The target is a HicB-like antitoxin domain from a bacterium of the Patescibacteria group, and may be only part of a larger protein.

Target sequence: MKKKYLIKTIHGEFYALIWFDKRDKVYFVSIPTFPGVITEARSLAEAKKYAGEVIELQCLAALDEKKIIVDDTKHVHGKFARSGTFSLVI

The design to be mutated is an 87-residue minibinder: EPVRIDFAISPLLGVGAVVELAPPGEDAAEAGVVVSVRRLGDWVRVRVRDAARPDEPPDTFYLRVDRVRRLAAAGAATRPRFRRLPR

Modelled complex:
């Protein structure tokens, strides 16, 4: 059964869907804001940590494309350093 | 000697490699083609296009570097399988 977790990152708050797969014996993590993104973990605690890391990497990729980040609680983030202007529109 | 961890060319995950795409917990798999591989610190980001759905964006898989190293060290030849969300 998939459970939804709110993951706090430096780029904002994002939901992660996390579930245990009995056949593969791993926790799968998906990030609905970044469709098609998936990773695996060995425990729920590790899955939450990995969700945060993957979200940050996806956010950095979006900022390199000069998009505005709007997190899942609808806060507009960030001010990312080098030029002071970064945005994600999802 | 250790396998190089910088996978500009991984024999199993290079651009153009054919891999399996399967829903979690299922054996039935579709063919996927690796379209990009990039190391990002302790992560490898692998993007895979479903060969049956070329118009859809590729899926993005994040693998820990140590998992990729273990895959390379195993050497023997079942195609890598990625677990994707059902469409």
């Amino acid at each position: 059964m998939k459970k939804k977790y709110l993951i706090k990152t430096i780029h904002g708050e994002f939901y992660a869907l996390i579930w245990f797969d009995k056949r593969d014996k791993v926790y799968f993590v998906s990030i609905p804001t970044f469709p098609g993104v998936i990773t695996e973990a060995r425990s729920l605690a590790e899955a939450k940590k990995y969700a945060g890391e993957v979200i940050e990497l996806q956010c950095l990729a979006a900022l390199d494309e000069k998009k505005i980040i709007v997190d899942d609680t609808k806060h507009v983030h960030g001010k990312f350093a080098r030029s002071g202007t970064f945005s994600l529109v999802i | 000697e250790p396998v190089r961890i910088d996978f500009a060319i991984s024999p199993l995950l290079g651009v153009g490699a054919v891999v399996e795409l399967a829903p979690p917990g299922e054996d039935a798999a579709e063919a996927g083609v690796v379209v990009s591989v990039r190391r990002l610190g302790d992560w490898v980001r692998v993007r895979v296009r479903d060969a049956a759905r070329p118009d859809e964006p590729p899926d993005t898989f994040y693998l820990r570097v140590d998992r990729v190293r273990r895959l390379a060290a195993a050497g023997a030849a079942t195609r890598p399988r990625f677990r994707r969300l059902p469409r």

The target's site has an exposed strand, V37 to E40, with a helix alongside that presents Y50, E53, V54, L57 and Q58. Nearby, W19 and F28 offer aromatic surface beside the charged D21, R23 and D24. None of these binders has been made or tested, so every structure and binding effect here is a prediction.

Each trial mutates the best design so far, called the baseline, and is compared with it.

## Trial 1: positions 27 and 62

The first mutant combines D to L at position 27 with Y to N at position 62, and is predicted to be strongly affinity-reducing. In the starting binder, loop residue D27 forms a salt bridge with the target's R23. The binder's Y62 pairs its backbone with the target strand at I38 and T39, packs against V37, V54, L57 and Q58, and hydrogen bonds to Q58.

The mutant has no reliable docked position, so its contacts cannot be read. Losing the charge, the ring or both could be responsible. The baseline stays.

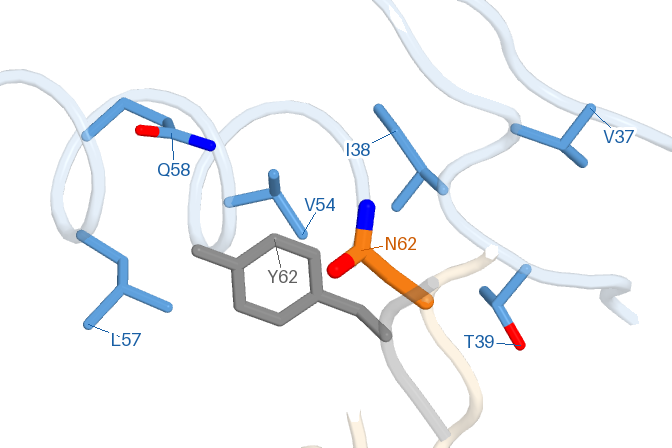
Y to N at binder position 62, with the old side chain in gray, the new one in orange, and target residues V37, I38, T39, V54, L57 and Q58 in blue. These views use one predicted model apiece and draw its polar contacts as dashes; the text goes by what most predictions agree on, which may be fewer bonds.

## Trial 2: position 85

Carrying L to A at position 85, the binder is predicted to bind better than the baseline. Leucine, in the binder's tail, rests on the target's W19 and S30, whereas alanine sits against G36 and I38. The binder's P86 takes over the contact with W19 and its R83 gains a salt bridge to the target's D21, although its G25 loses a backbone hydrogen bond to D21.

A smaller side chain seems to let the tail settle closer to the target strand. This design becomes the baseline.

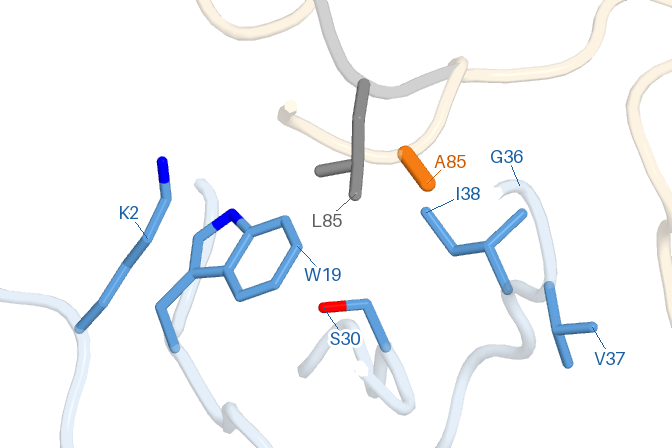
L to A at position 85, with target residues W19, S30, G36 and I38.

## Trial 3: positions 27 and 83

After D to S at position 27 and R to Y at position 83, predicted binding deteriorates. Serine only grazes the target's R23, giving up the salt bridge. At the binder's last strand, R83 bridges to the target's D21 and D24 while lying against F28. Tyrosine keeps the F28 contact and hydrogen bonds to D24, but has no positive charge.

Both mutations remove charge pairing, so either could explain the drop. Neither is kept.

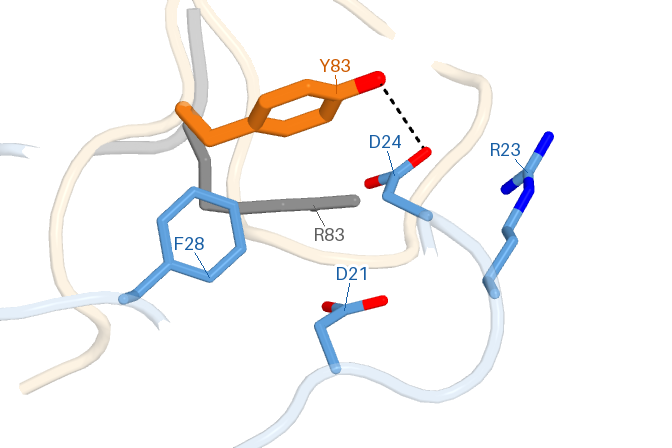
R to Y at position 83, with target residues D21, R23, D24 and F28.

## Trial 4: position 83

R to S at position 83 is classed as affinity-reducing in the prediction. Serine still touches the target's F28, but the salt bridges to D21 and D24 disappear. With only one mutation involved, this suggests that the acidic patch rewards arginine's reach and charge. Arginine stays.

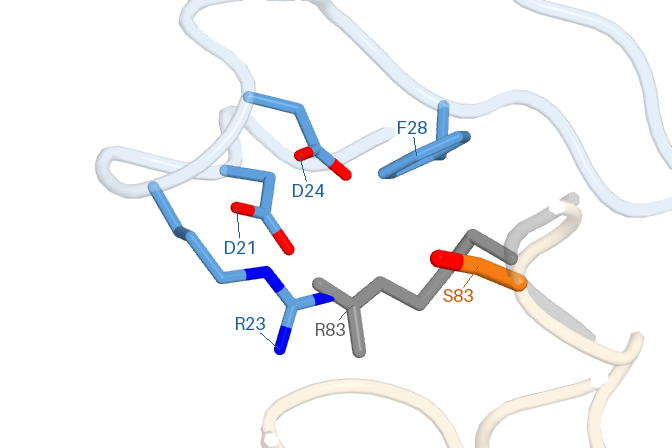
R to S at position 83, with target residues D21, R23, D24 and F28.

## Trial 5: position 85

With A to R at position 85, the binder is expected to bind worse than the baseline. Arginine packs against the target's G36 and I38 just as alanine does, and the binder's R67 adds some packing on the target's E40.

These contacts do not explain the loss. Since leucine also fares worse than alanine, a preference for something small is a reasonable inference. Alanine stays.

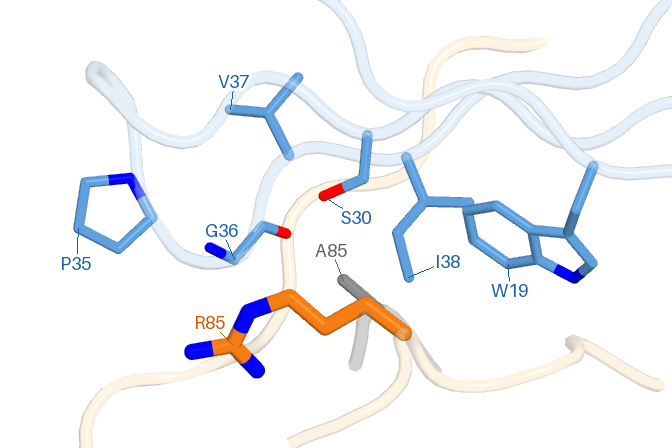
A to R at position 85, with target residues W19, S30, G36 and I38.

## Trial 6: positions 27 and 84

Modelled binding weakens after D to N at position 27 and R to F at position 84. Asparagine has nearly the shape of aspartate and still lies against the target's R23, but cannot form the salt bridge. Binder position 84 only brushes the target's I38 with either side chain, while neighboring A85 loses touch with the target's G36.

The missing charge is a plausible cause, though a disturbed tail could contribute. Both mutations are dropped.

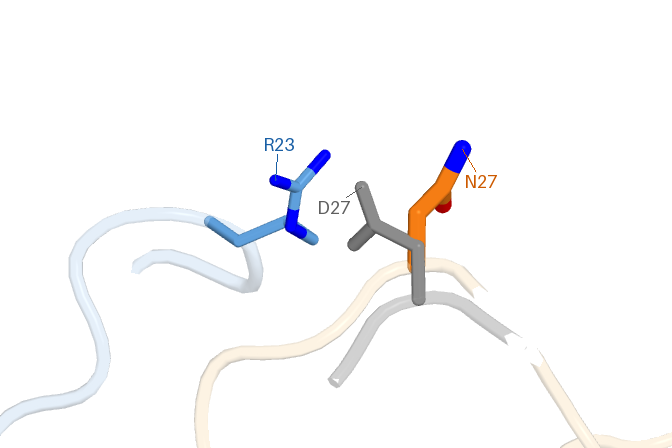
D to N at position 27, with target residue R23.

## Trial 7: positions 62 and 67

Pairing Y to F at position 62 with R to Y at position 67 gives a mutant predicted to be strongly affinity-reducing. Phenylalanine lacks tyrosine's hydroxyl, and the hydrogen bond to the target's Q58 goes, along with packing on V37, L57 and Q58. On the binder's helix, Y67 merely rests on the target's E40, where arginine forms a salt bridge.

The binder also shifts. Its T60 backbone now pairs with the target's V37 instead of G36 and I38, and F62 pairs with V37 and T39. The strands appear to slip out of their former alignment, though neither mutation can be singled out. The baseline is unchanged.

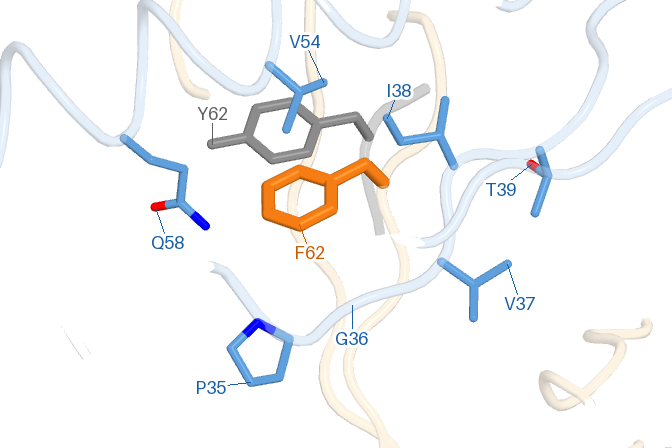
Y to F at position 62, with target residues G36, V37, I38, T39, V54 and Q58.

## Trial 8: position 83

Carrying R to H at position 83, the binder is predicted to bind less well than the baseline. Histidine packs against the target's D24 and F28 and hydrogen bonds to D24, much as tyrosine does. Shorter than arginine and mostly neutral, it makes no salt bridges, and a hydrogen bond is apparently not enough to compensate. It is not kept.

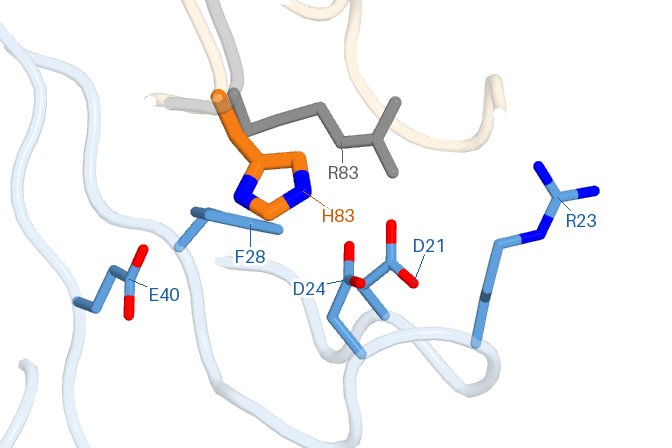
R to H at position 83, with target residues D21, D24 and F28.

## Trial 9: position 83

Following R to G at position 83, computed binding deteriorates sharply. Glycine gives up both the charge pairing and the packing on the target's F28, leaving only a faint touch on I38. The tail loosens too, with the binder's A85 leaving the target's G36 and its P86 leaving K2.

Serine and histidine retain F28 and cost less, which suggests that this packing, or a stiffer backbone, matters alongside charge. Arginine remains.

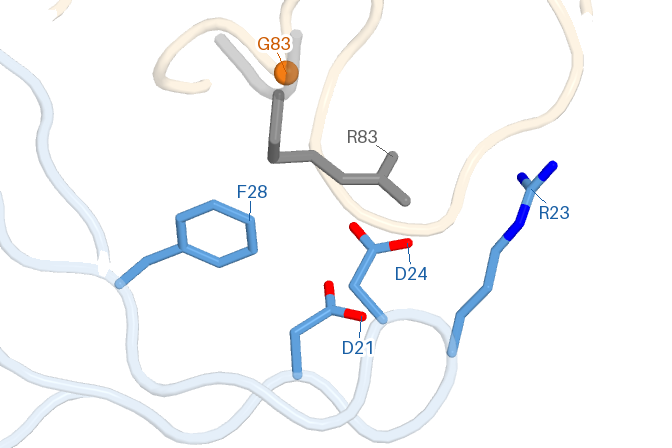
R to G at position 83, with target residues D21, R23, D24 and F28.

## Trial 10: position 25

G to Q at position 25 comes out as affinity-neutral in the prediction. Both residues only skim the target's R23 from a binder loop. The added side chain seems to find nothing useful to do, and the baseline keeps glycine.

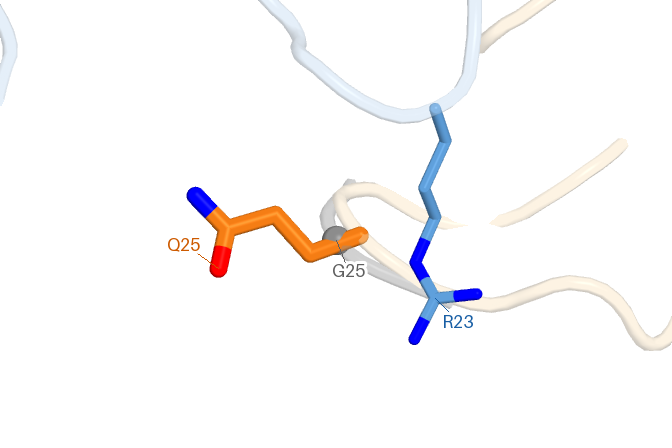
G to Q at position 25, with target residue R23.

## Trial 11: position 61

With F to I at position 61, the binder is expected to bind better than the baseline. This residue lies in the binder's pairing strand, and both side chains pack on the target's I38.

The differences appear elsewhere. The binder's P24 gains packing on the target's W19 and F28, and its G25 backbone hydrogen bonds to D24. Meanwhile, the binder's R83 loses the target's D21, A85 loses I38 and P86 loses K2. Removing the bulky ring may let the P24 loop sit closer. Isoleucine joins the baseline.

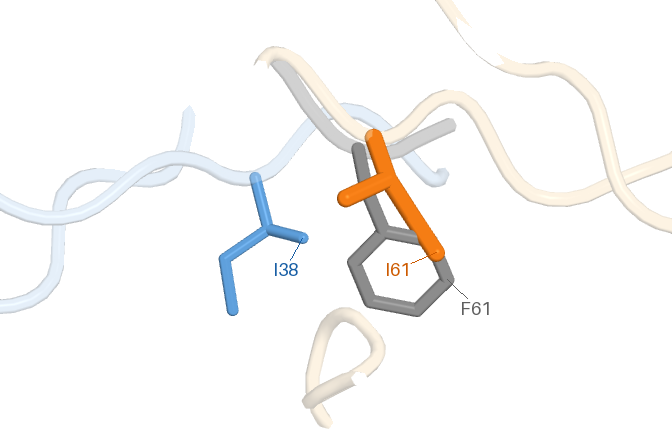
F to I at position 61, with target residue I38.

## Trial 12: positions 26 and 62

Predicted binding falls steeply after E to G at position 26 and Y to V at position 62. Binder position 26 has only a glancing contact with the target's R23 either way. Valine preserves the backbone bonds to the target's I38 and T39 and still touches V54, but loses V37, L57 and Q58. The binder's P24 and G25 also give up their recent gains.

The missing ring is the likelier cause, although glycine could unsettle the loop. Neither mutation is kept.

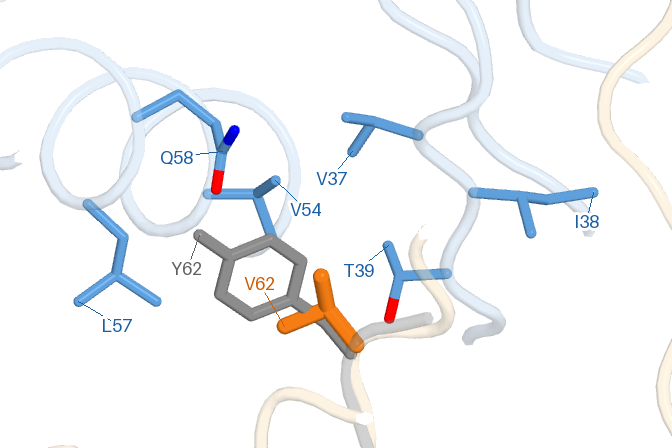
Y to V at position 62, with target residues V37, I38, T39, V54, L57 and Q58.

## Trial 13: positions 27 and 62

The mutant with D to E at position 27 and Y to Q at position 62 is predicted to be strongly affinity-reducing. Glutamate maintains the salt bridge to the target's R23. Glutamine, like valine, holds the backbone bonds and the target's V54 but misses V37, L57 and Q58, and the binder's P24 loop again loses contacts.

Because the charge pair survives, suspicion falls mainly on position 62. The baseline stands.

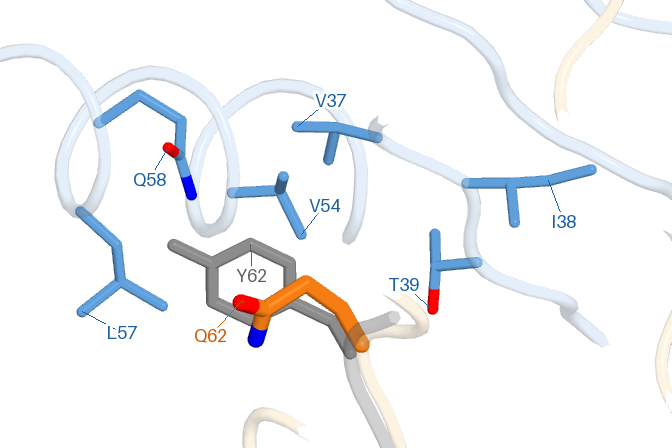
Y to Q at position 62, with target residues V37, I38, T39, V54, L57 and Q58.

## Trial 14: position 62

Carrying Y to H at position 62, the binder is predicted to bind far worse than the baseline. Histidine keeps the strand pairing and the target's V54, yet loses packing on V37, L57 and Q58 and the hydrogen bond to Q58. Farther away, the binder's P24 leaves the target's F28, and its R83 comes near the like-charged R23.

This trial isolates position 62. Backbone pairing and a small ring appear insufficient, probably because it takes tyrosine's size to fill the space between the target's strand and helix. Tyrosine stays.

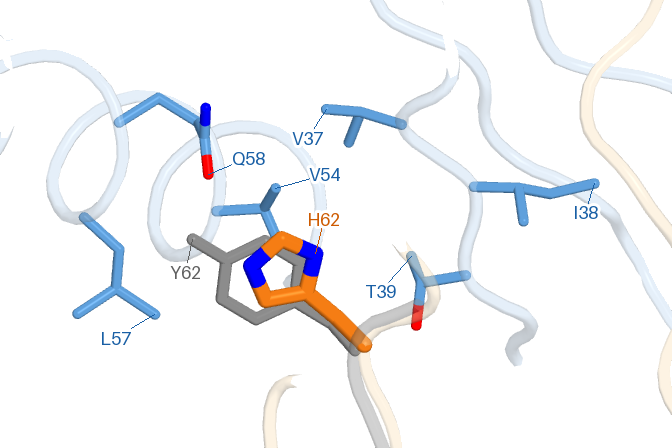
Y to H at position 62, with target residues V37, I38, T39, V54, L57 and Q58.

## Trial 15: position 70

After R to K at position 70, modelled binding remains comparable. Neither side chain makes a lasting contact with the target from this spot on the binder's helix, and the swap preserves charge. The baseline keeps arginine.

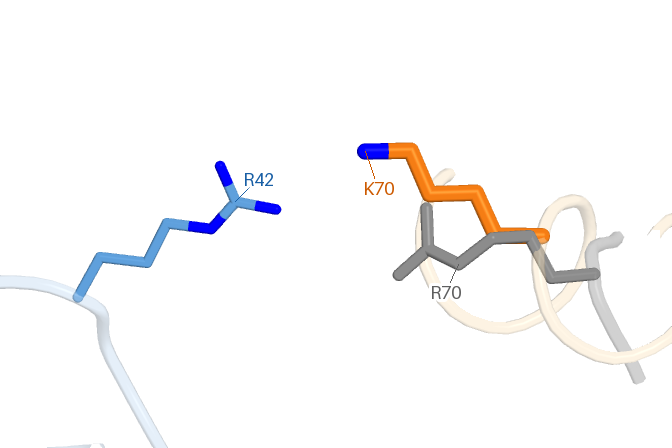
R to K at position 70, with target residue R42.

## Trial 16: positions 61 and 82

Together, I to N at position 61 and F to L at position 82 are predicted to be affinity-enhancing. Asparagine only brushes the target's I38, where isoleucine packs against it, and binder position 82 has no persistent target contact before or after.

The binder's R83, however, now packs on I38 and gains a salt bridge to the target's E40, and its D27 adds packing on R23. The binder's W43 loses the target's T39, and its P86 loses W19. The mutations may act indirectly by repositioning R83, but their shares cannot be separated. Both enter the baseline.

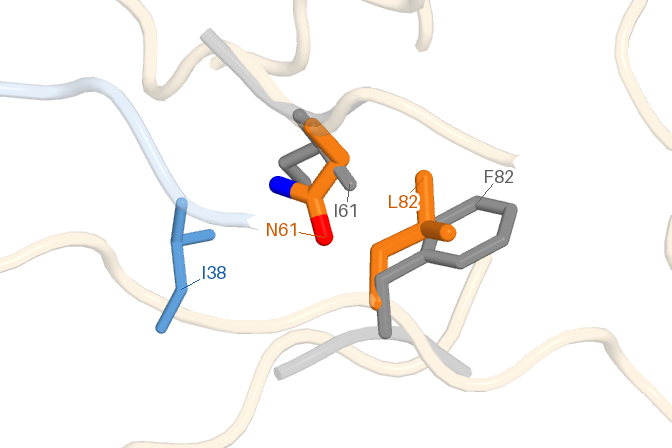
I to N at position 61 and F to L at position 82, with target residue I38.

## Trial 17: positions 26 and 62

With E to D at position 26 and Y to H at position 62, the binder is expected to bind worse than the baseline. The binder's E26 now makes a backbone hydrogen bond to the target's R23, whereas aspartate only grazes R23 and D24. Histidine again keeps the strand pairing and the target's V54 while losing V37, L57 and Q58.

The drop is milder than in trial 14, but both the baseline and the accompanying mutation differ, so the reason is unclear. Neither mutation is kept.

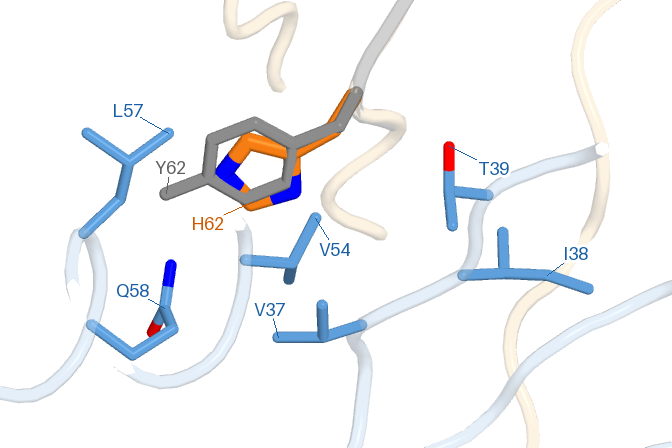
Y to H at position 62, with target residues V37, I38, T39, V54, L57 and Q58.

## Trial 18: position 64

Predicted binding remains about the same after R to Q at position 64. In the binder's pairing strand, arginine forms a salt bridge with the target's E53 and both packs on and hydrogen bonds to Y50. Glutamine retains only the packing. The polar contacts seem to add little, perhaps because water competes for them. Arginine is retained.

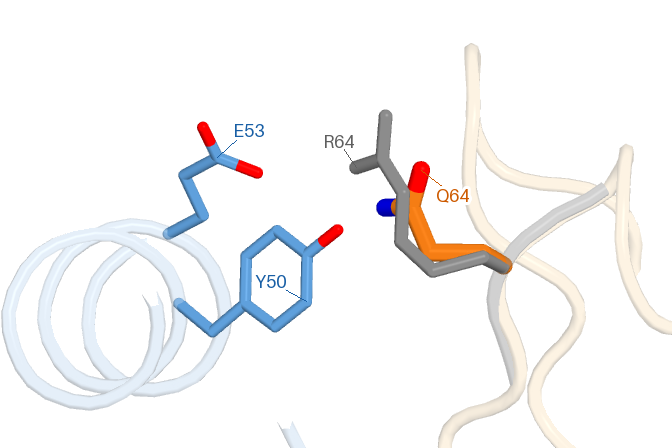
R to Q at position 64, with target residues Y50 and E53.

## The resulting design

The best design is the one from trial 16: EPVRIDFAISPLLGVGAVVELAPPGEDAAEAGVVVSVRRLGDWVRVRVRDAARPDEPPDTNYLRVDRVRRLAAAGAATRPRLRRAPR

It differs from the start by F to N at position 61, F to L at position 82 and L to A at position 85. It is predicted to bind far better, with a confidently modelled interface.

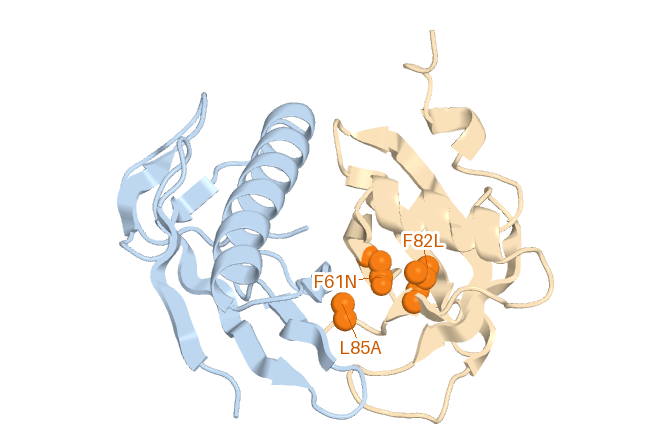
The whole final complex, with the target in pale blue, the binder in pale orange and the side chains that differ from the start as orange spheres.

## What this target wants

The predictions favor a binder strand that pairs with the target from G36 to T39, through binder positions 60 and 62. Position 62 is best as tyrosine, which spans the target's V37, V54 and L57 and hydrogen bonds to Q58. Every design that replaces it fares worse. The binder's L40 and W43 also cover the target helix, though neither was mutated.

At binder position 83, the predictions favor arginine, lying across the target's F28 and reaching its acidic residues. An acid at binder position 27 facing the target's R23, and arginine at 67 facing E40, also look useful, but were only changed alongside other mutations. The binder's salt bridge from position 64 appears dispensable, and positions 25 and 70 tolerate the swaps tried.

Elsewhere, less bulk is favored: alanine at binder position 85 and something smaller than phenylalanine at 61, with the binder's P24 settling onto the target's W19 and F28. The changes to avoid are shrinking Y62, removing the charge or side chain of R83, and enlarging A85.